Scientist: What surface does this antibody Fv cover on its target, a hemerythrin family protein from a Rhodocyclaceae bacterium?

The target is: MLINEWTPSLEIGVGEMDQDHRVLFDLLQRIQHADEQGDFEEAKRVLEELHGYTEWHFAREEALMRIHRYEFAAEHRDEHRRLSEQVAHMQDELAHDHLMPHDIATFMQRWLVNHIAGADRHAGEAIARSRSARERGTVNEAGRSD

The starting antibody is: VH: QVQLQESGPGLVKPSETLSLTCTVSGFSINNQFVHWVRQAPGKGLEWLGVIVHDGETAYNTPFTSRLTISVDTSKNQFSLKLSSVTAADTAVYYCARLDHKGRDHWGQGTLVTVSS VL: EIVLTQSPDFQSVTPKEKVTITCRASQSVKTYLHWYQQKPDQSPKLLIKHASELMSGIPSRFSGSGSGTDFTLTINSLEAEDAATYYCQQDDDDPFTFGQGTKLEIK

Predicted complex (target, then binder):
Amino acid sequence: MLINEWTPSLEIGVGEMDQDHRVLFDLLQRIQHADEQGDFEEAKRVLEELHGYTEWHFAREEALMRIHRYEFAAEHRDEHRRLSEQVAHMQDELAHDHLMPHDIATFMQRWLVNHIAGADRHAGEAIARSRSARERGTVNEAGRSD
Amino acid sequence: QVQLQESGPGLVKPSETLSLTCTVSGFSINNQFVHWVRQAPGKGLEWLGVIVHDGETAYNTPFTSRLTISVDTSKNQFSLKLSSVTAADTAVYYCARLDHKGRDHWGQGTLVTVSS
Amino acid sequence: EIVLTQSPDFQSVTPKEKVTITCRASQSVKTYLHWYQQKPDQSPKLLIKHASELMSGIPSRFSGSGSGTDFTLTINSLEAEDAATYYCQQDDDDPFTFGQGTKLEIK
Repeated sequence: MLINEWTPSLEIGVGEMDQDHRVLFDLLQRIQHADEQGDFEEAKRVLEELHGYTEWHFAREEALMRIHRYEFAAEHRDEHRRLSEQVAHMQDELAHDHLMPHDIATFMQRWLVNHIAGADRHAGEAIARSRSARERGTVNEAGRSD
Repeated sequence: QVQLQESGPGLVKPSETLSLTCTVSGFSINNQFVHWVRQAPGKGLEWLGVIVHDGETAYNTPFTSRLTISVDTSKNQFSLKLSSVTAADTAVYYCARLDHKGRDHWGQGTLVTVSS
Repeated sequence: EIVLTQSPDFQSVTPKEKVTITCRASQSVKTYLHWYQQKPDQSPKLLIKHASELMSGIPSRFSGSGSGTDFTLTINSLEAEDAATYYCQQDDDDPFTFGQGTKLEIK
């Protein structure tokens, strides 16, 4: 089958990002279900929701990477932007009947799995480490609490 | 429909703390983050900082000693406090989404005047 | 911090003319440069994101170009409603910074 369910092996250890990834996979499954039912209008509606949620998720990741001063934030953001540009192109092809909604969903699922396993995992480890350091340091920052 | 609305006192005395809230409606605060930006009368825009829903922040460097941005999820509100204000802190204060992902949105802004 | 310098600071223009506003960054911001319009007593409004991507609902007479350090906003046939202050803004690096603004007036 084209779209796989969420699995715990995709967890990266940052709760907000893990929750977003679960939502994205649920939306991908809903597109597959609509396609299996021949319901093109529902598939297009859920695809629009998936695209919107993906952009929100990217915004959250990028905000976290900026806040935690992640070293490779710029490269990670560029990767997000390349996906956004490709999806916009594919949606134009969909509007001209060159693609089906499930073609875009399959592409996005593939991209998402690779992105989680690579760039997101590296960022997640860095963010988790930064959070631990901030929690240890917040009361004892030089010049603030003394 | 998403809305951001700033509120707070319009007048603050020098050396006191400026305190504002940004009320969020039309979406769950649990998935949101906001930027704070200000604009002195007749002047340009100045970014103050950003907060995510879990309370984590980044501040513009000149403000790190005076600025606290916070969130109260039970009230769907983000807050800004700026301590030790002077006349230079007189501005319209905005809360905004500045992610440039197609859903950017600005509050209407609220003027705060610092005067004796 | 990345300084954005706009030119001109002010311009009085005749309707139907082409207007060009420039923004120069103190270091490369790639294409992470955005343009806002602000009318009196209003919040800023995003016109163009990522140097050249026109926002939905913005008239096609607006366009943007550039990358790296040099960027241009063009209004190709000025309308009276375009009288406003225009700002460039970058989010390539912290802190987010804005240009000083360009005020356009009609006549």

Colleague: It covers a mostly helical face, where target W56, A59 and I67 offer nonpolar contact among charged residues, many of them arginines. Numbering is sequential along each chain. Every structure and verdict on binding here is computed, not measured.

Scientist: What happens with heavy-chain F33Y/H53N/R97N plus light-chain Y32F?

Colleague: Predicted affinity is lower, so the start remains the baseline. Heavy-chain N53 gains a hydrogen bond to target R60, but light-chain F32 lacks the hydroxyl for bonding to target D78. Light-chain salt bridges to target D78 and R81 also disappear. These losses may matter, though no change is isolated.

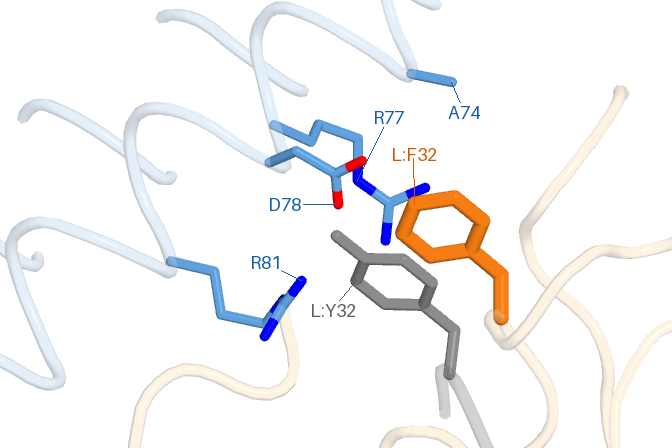
Light-chain Y32F is shown near target R77 and D78, with the old side chain gray, the new orange and target residues blue. In every panel, a dashed line is a polar contact in that particular model; the text counts only contacts that most of the models share.

Scientist: And heavy-chain F33R/R103K with light-chain D91P/F96L?

Colleague: That candidate ranks far lower and is dropped. In the baseline, heavy-chain F33 rests on target A59, while light-chain D91 and F96 engage target R77 and R66. The candidate cannot be placed reliably, so its contacts offer no explanation.

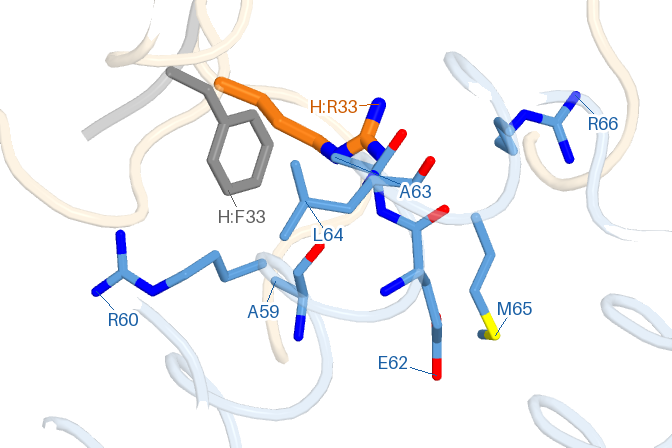
Heavy-chain F33R is overlaid on the earlier pose, near target A59, R60 and A63.

Scientist: What about light-chain T31V, in CDR-L1?

Colleague: Predicted affinity is about the same, and the baseline stays. Valine lies against target R81, which threonine only grazes, but light-chain E53 loses its salt bridge to that arginine. Gains and losses may cancel.

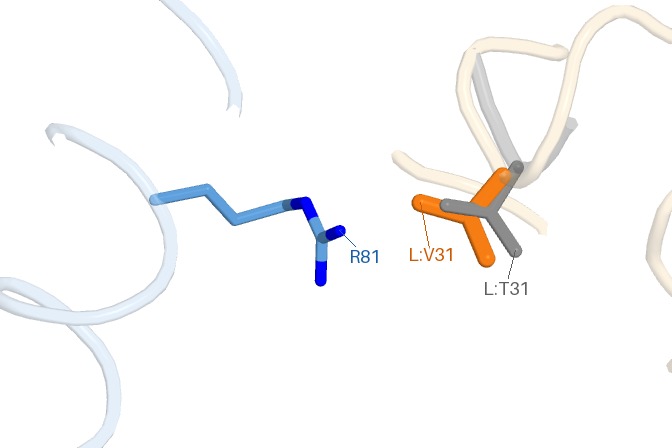
Light-chain T31V appears beside target R81.

Scientist: How does heavy-chain H100Y fare?

Colleague: It is predicted to strengthen binding and becomes the baseline. Neither residue at this CDR-H3 position touches the target consistently, so contacts do not explain the gain.

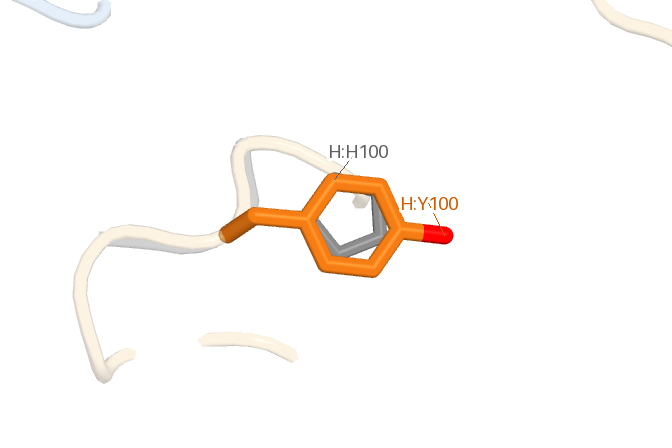
Heavy-chain H100Y is shown with no target residue near enough to draw.

Scientist: What comes of heavy-chain Q32G/A58Y/L98I with light-chain E53T?

Colleague: Predicted affinity increases, and all four carry forward. In CDR-H2, heavy-chain Y58 extends alanine's contact with target I67 to R66 and R69. Heavy-chain I98 newly meets target W56 and A59, while light-chain T53 gives up the salt bridge to target R81. The pose shifts, and heavy-chain Y100 forms a backbone hydrogen bond with target Y53. Broader packing plausibly helps, but the credit belongs to the group.

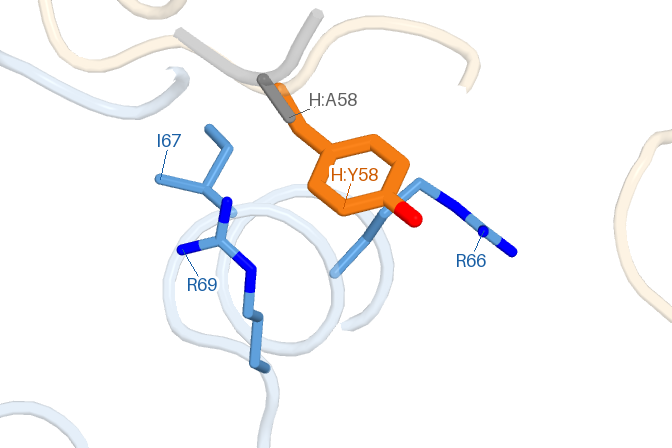
Heavy-chain A58Y is drawn with target R66, I67 and R69.

Scientist: From there, what about heavy-chain Y58D/K101S?

Colleague: It comes out behind in the prediction and is set aside. Heavy-chain D58 trades the ring's packing against target R66 and R69 for a salt bridge to R69, while heavy-chain position 101 stays peripheral. Some contact with target W56 and Y53 also goes. The new charge pairing apparently fails to compensate.

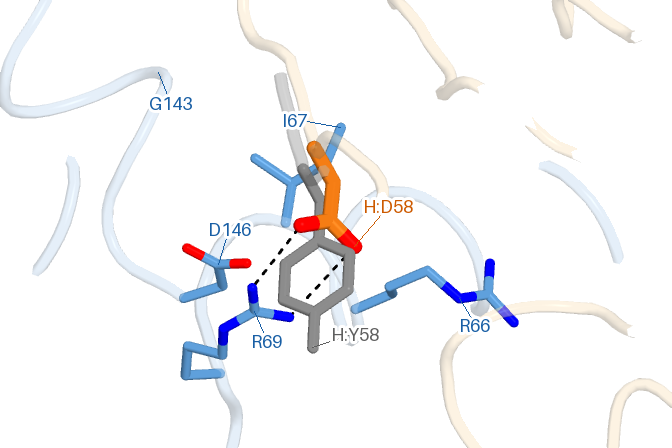
Heavy-chain Y58D sits near target R66, I67 and R69.

Scientist: And heavy-chain D54S/D104E?

Colleague: This candidate ranks higher and is the new baseline. In CDR-H2, heavy-chain S54 gives up a salt bridge to target R131 but removes a negative charge near target E16. Heavy-chain position 104 has no stable contact either way, and heavy-chain I98 gains a backbone hydrogen bond to target W56. Reduced repulsion is a possible cause, though neither change appears alone.

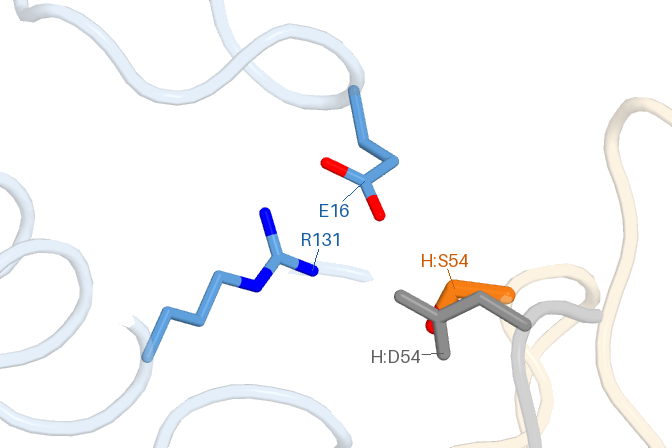
Heavy-chain D54S is shown with target E16 and R131.

Scientist: What does heavy-chain D99V/G102S do in CDR-H3?

Colleague: Predicted affinity decreases sharply, so neither is kept. Valine sits against target W56 and A59, where aspartate only skims W56, and serine makes no lasting contact. Heavy-chain I98 loses its hold on those same target residues, suggesting the loop has exchanged a better arrangement for a poorer one.

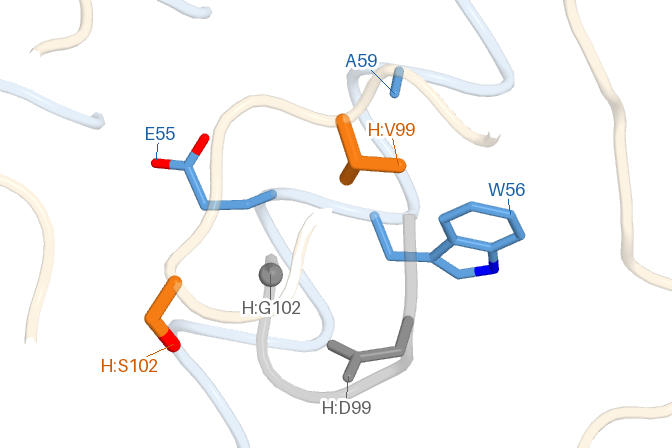
Heavy-chain D99V/G102S appears near target E55, W56 and A59, with the old binder overlaid on the new pose.

Scientist: How about heavy-chain E56K with light-chain D91T?

Colleague: It ranks far lower, leaving the baseline in place. Heavy-chain E56 forms a salt bridge with target R131, as light-chain D91 does with target R77. Removing both acids could be costly, but the candidate has no trustworthy pose to check that against.

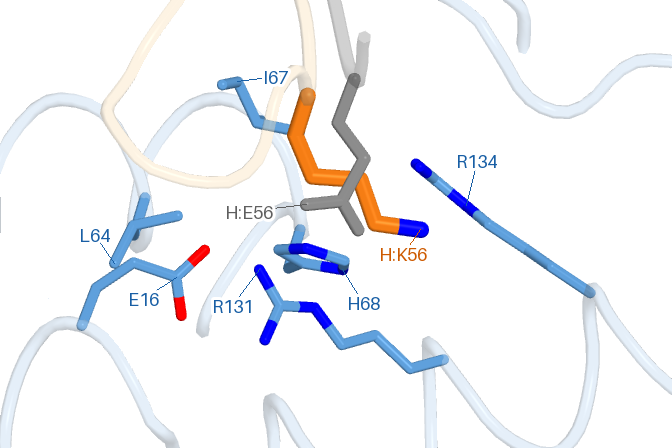
Heavy-chain E56K is superimposed on the earlier pose, near target H68, R131 and R134.

Scientist: And heavy-chain V52D alone?

Colleague: The prediction is essentially level, so valine stays. Aspartate in this CDR-H2 position keeps contact with target I67 and pairs with R131, but loses target L64 and sits near the negative E16. Attraction may offset the repulsion and lost packing.

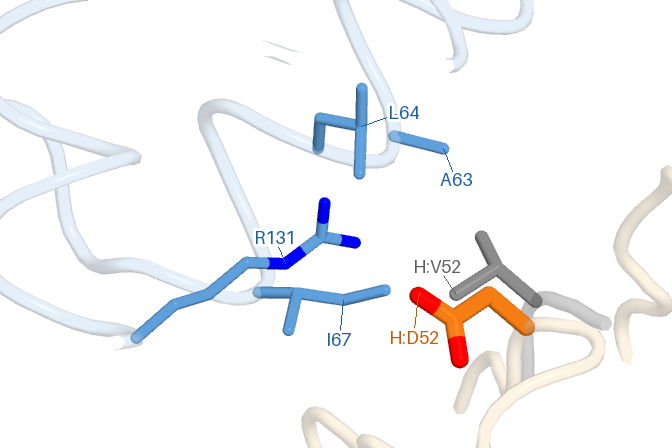
Heavy-chain V52D is drawn beside target L64, I67 and R131.

Scientist: What follows from heavy-chain N31D/D99M?

Colleague: The pair is predicted to weaken binding and is not adopted. In CDR-H1, heavy-chain D31 loses asparagine's hydrogen bonds to target Q19 and R60. Methionine reaches target A59, but its heavy-chain neighbours I98 and Y100 lose their backbone hydrogen bonds to the target. Either change could be responsible.

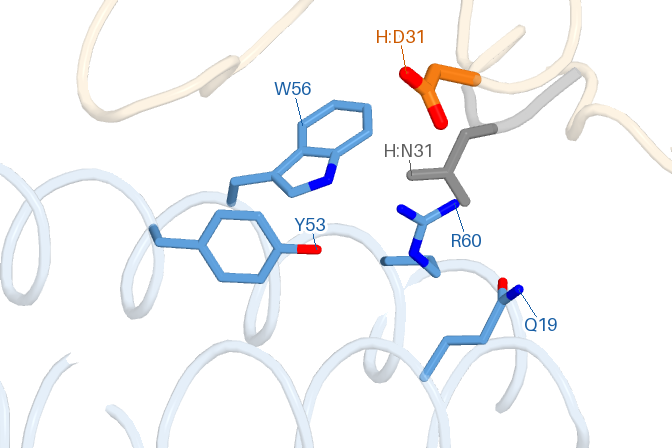
Heavy-chain N31D appears with target Q19, W56 and R60.

Scientist: What about heavy-chain N31Y/V52R?

Colleague: Predicted affinity is much lower, and the baseline holds. Tyrosine meets target E16 and has a backbone hydrogen bond to R60, but the bond to target Q19 is gone. Arginine pairs with target E16, yet loses valine's contact with I67 and approaches the positive R131. With opposite target charges nearby, either charge at heavy-chain position 52 seems to bring some repulsion.

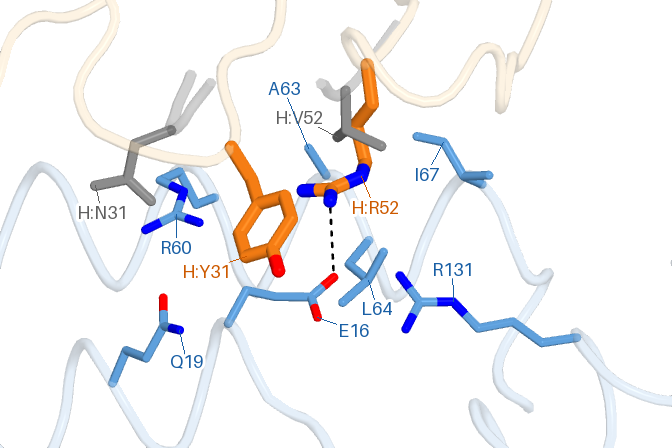
Heavy-chain N31Y/V52R is shown among target E16, Q19, R60 and R131.

Scientist: And heavy-chain V52R/S54G/Y58D/Y100R?

Colleague: It falls far behind in the prediction and is discarded. Heavy-chain R52 again lies near target E16 and R131, now without valine's packing on either L64 or I67. Heavy-chain G54 has no consistent contact, D58 forms salt bridges to target R66 and R69, and heavy-chain R100 keeps tyrosine's contacts. Lost packing and repulsion may outweigh the new bridges.

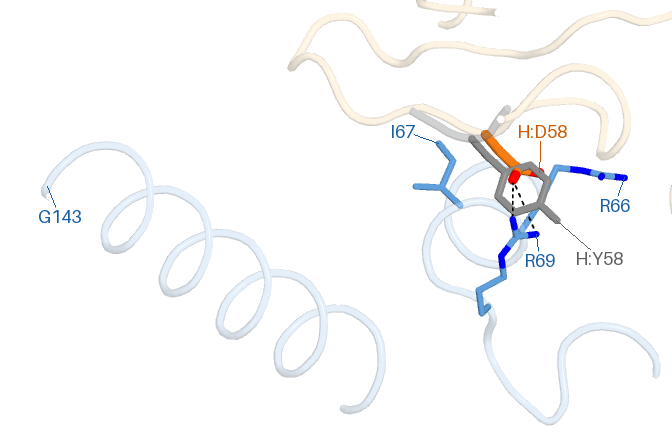
Heavy-chain Y58D is pictured with target R66, I67, R69 and G143.

Scientist: How does heavy-chain E56K/Y58K compare?

Colleague: It is predicted to weaken binding greatly, so the baseline stands. Heavy-chain K56 loses glutamate's bonds to target H68 and R131 and lies near target R134. Heavy-chain K58 keeps contact with target I67 but puts positive charge beside R69. Both lysines probably suit this arginine-rich patch poorly.

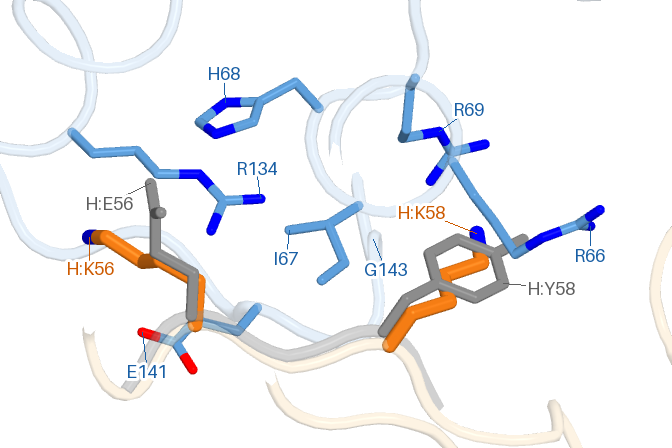
Heavy-chain E56K/Y58K is drawn near target H68, R69 and R134.

Scientist: And heavy-chain E56K/Y58Q?

Colleague: Predicted affinity decreases, though less severely, and this is not kept either. Heavy-chain K56 touches target I67 and H68 but still lacks glutamate's bonds and remains near target R134. Of tyrosine's partners, glutamine retains only target R66. Its neutrality may explain the smaller penalty compared with lysine.

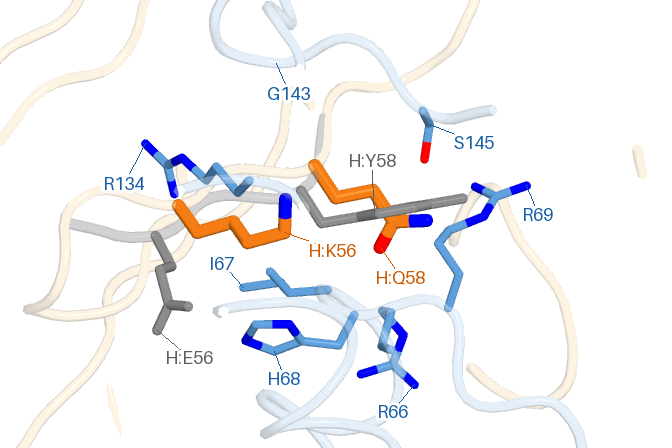
Heavy-chain E56K/Y58Q appears beside target R66, I67, H68 and R134.

Scientist: Which design ranks highest overall?

Colleague: The one with heavy-chain Q32G/D54S/A58Y/L98I/H100Y/D104E and light-chain E53T. Its predicted affinity is far higher than the start's, and its interface is modelled with confidence.

Its sequence is: VH: QVQLQESGPGLVKPSETLSLTCTVSGFSINNGFVHWVRQAPGKGLEWLGVIVHSGETYYNTPFTSRLTISVDTSKNQFSLKLSSVTAADTAVYYCARIDYKGREHWGQGTLVTVSS VL: EIVLTQSPDFQSVTPKEKVTITCRASQSVKTYLHWYQQKPDQSPKLLIKHASTLMSGIPSRFSGSGSGTDFTLTINSLEAEDAATYYCQQDDDDPFTFGQGTKLEIK

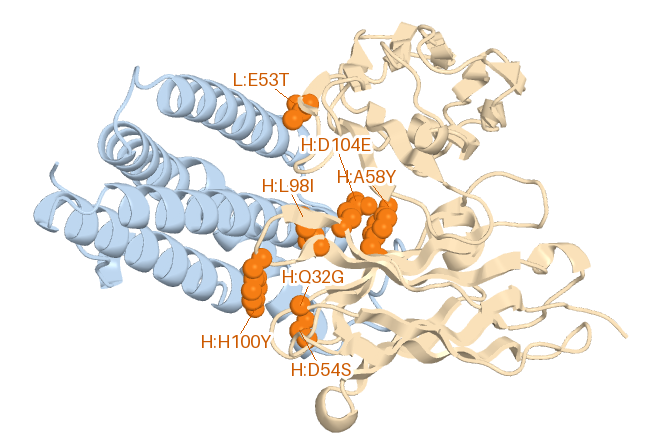
The whole final complex shows the target in pale blue and the binder in pale orange, with side chains that differ from the start as orange spheres.

Scientist: So what does this target want from a binder?

Colleague: The predictions favor nonpolar and aromatic side chains along its helical face. Heavy-chain F33, I98 and Y100 gather around target W56, heavy-chain V52 covers target L64 and I67, and heavy-chain Y58 spans target R66, I67 and R69.

They also favor well-placed acids: heavy-chain E56 against target R131, light-chain D91 against target R77, and light-chain D94 against target R66. Neutral hydrogen bonders complete the interface, with heavy-chain N31 at target Q19 and R60, and light-chain Y32 at target D78. A small neutral residue appears to suit heavy-chain position 54, near target E16.

In the heavy chain, the predictions discourage positive charge at 52, 56 and 58, aspartate in place of Y58, and hydrophobic replacements for D99. These lessons mostly rest on grouped changes, so the preference at any single position is an inference.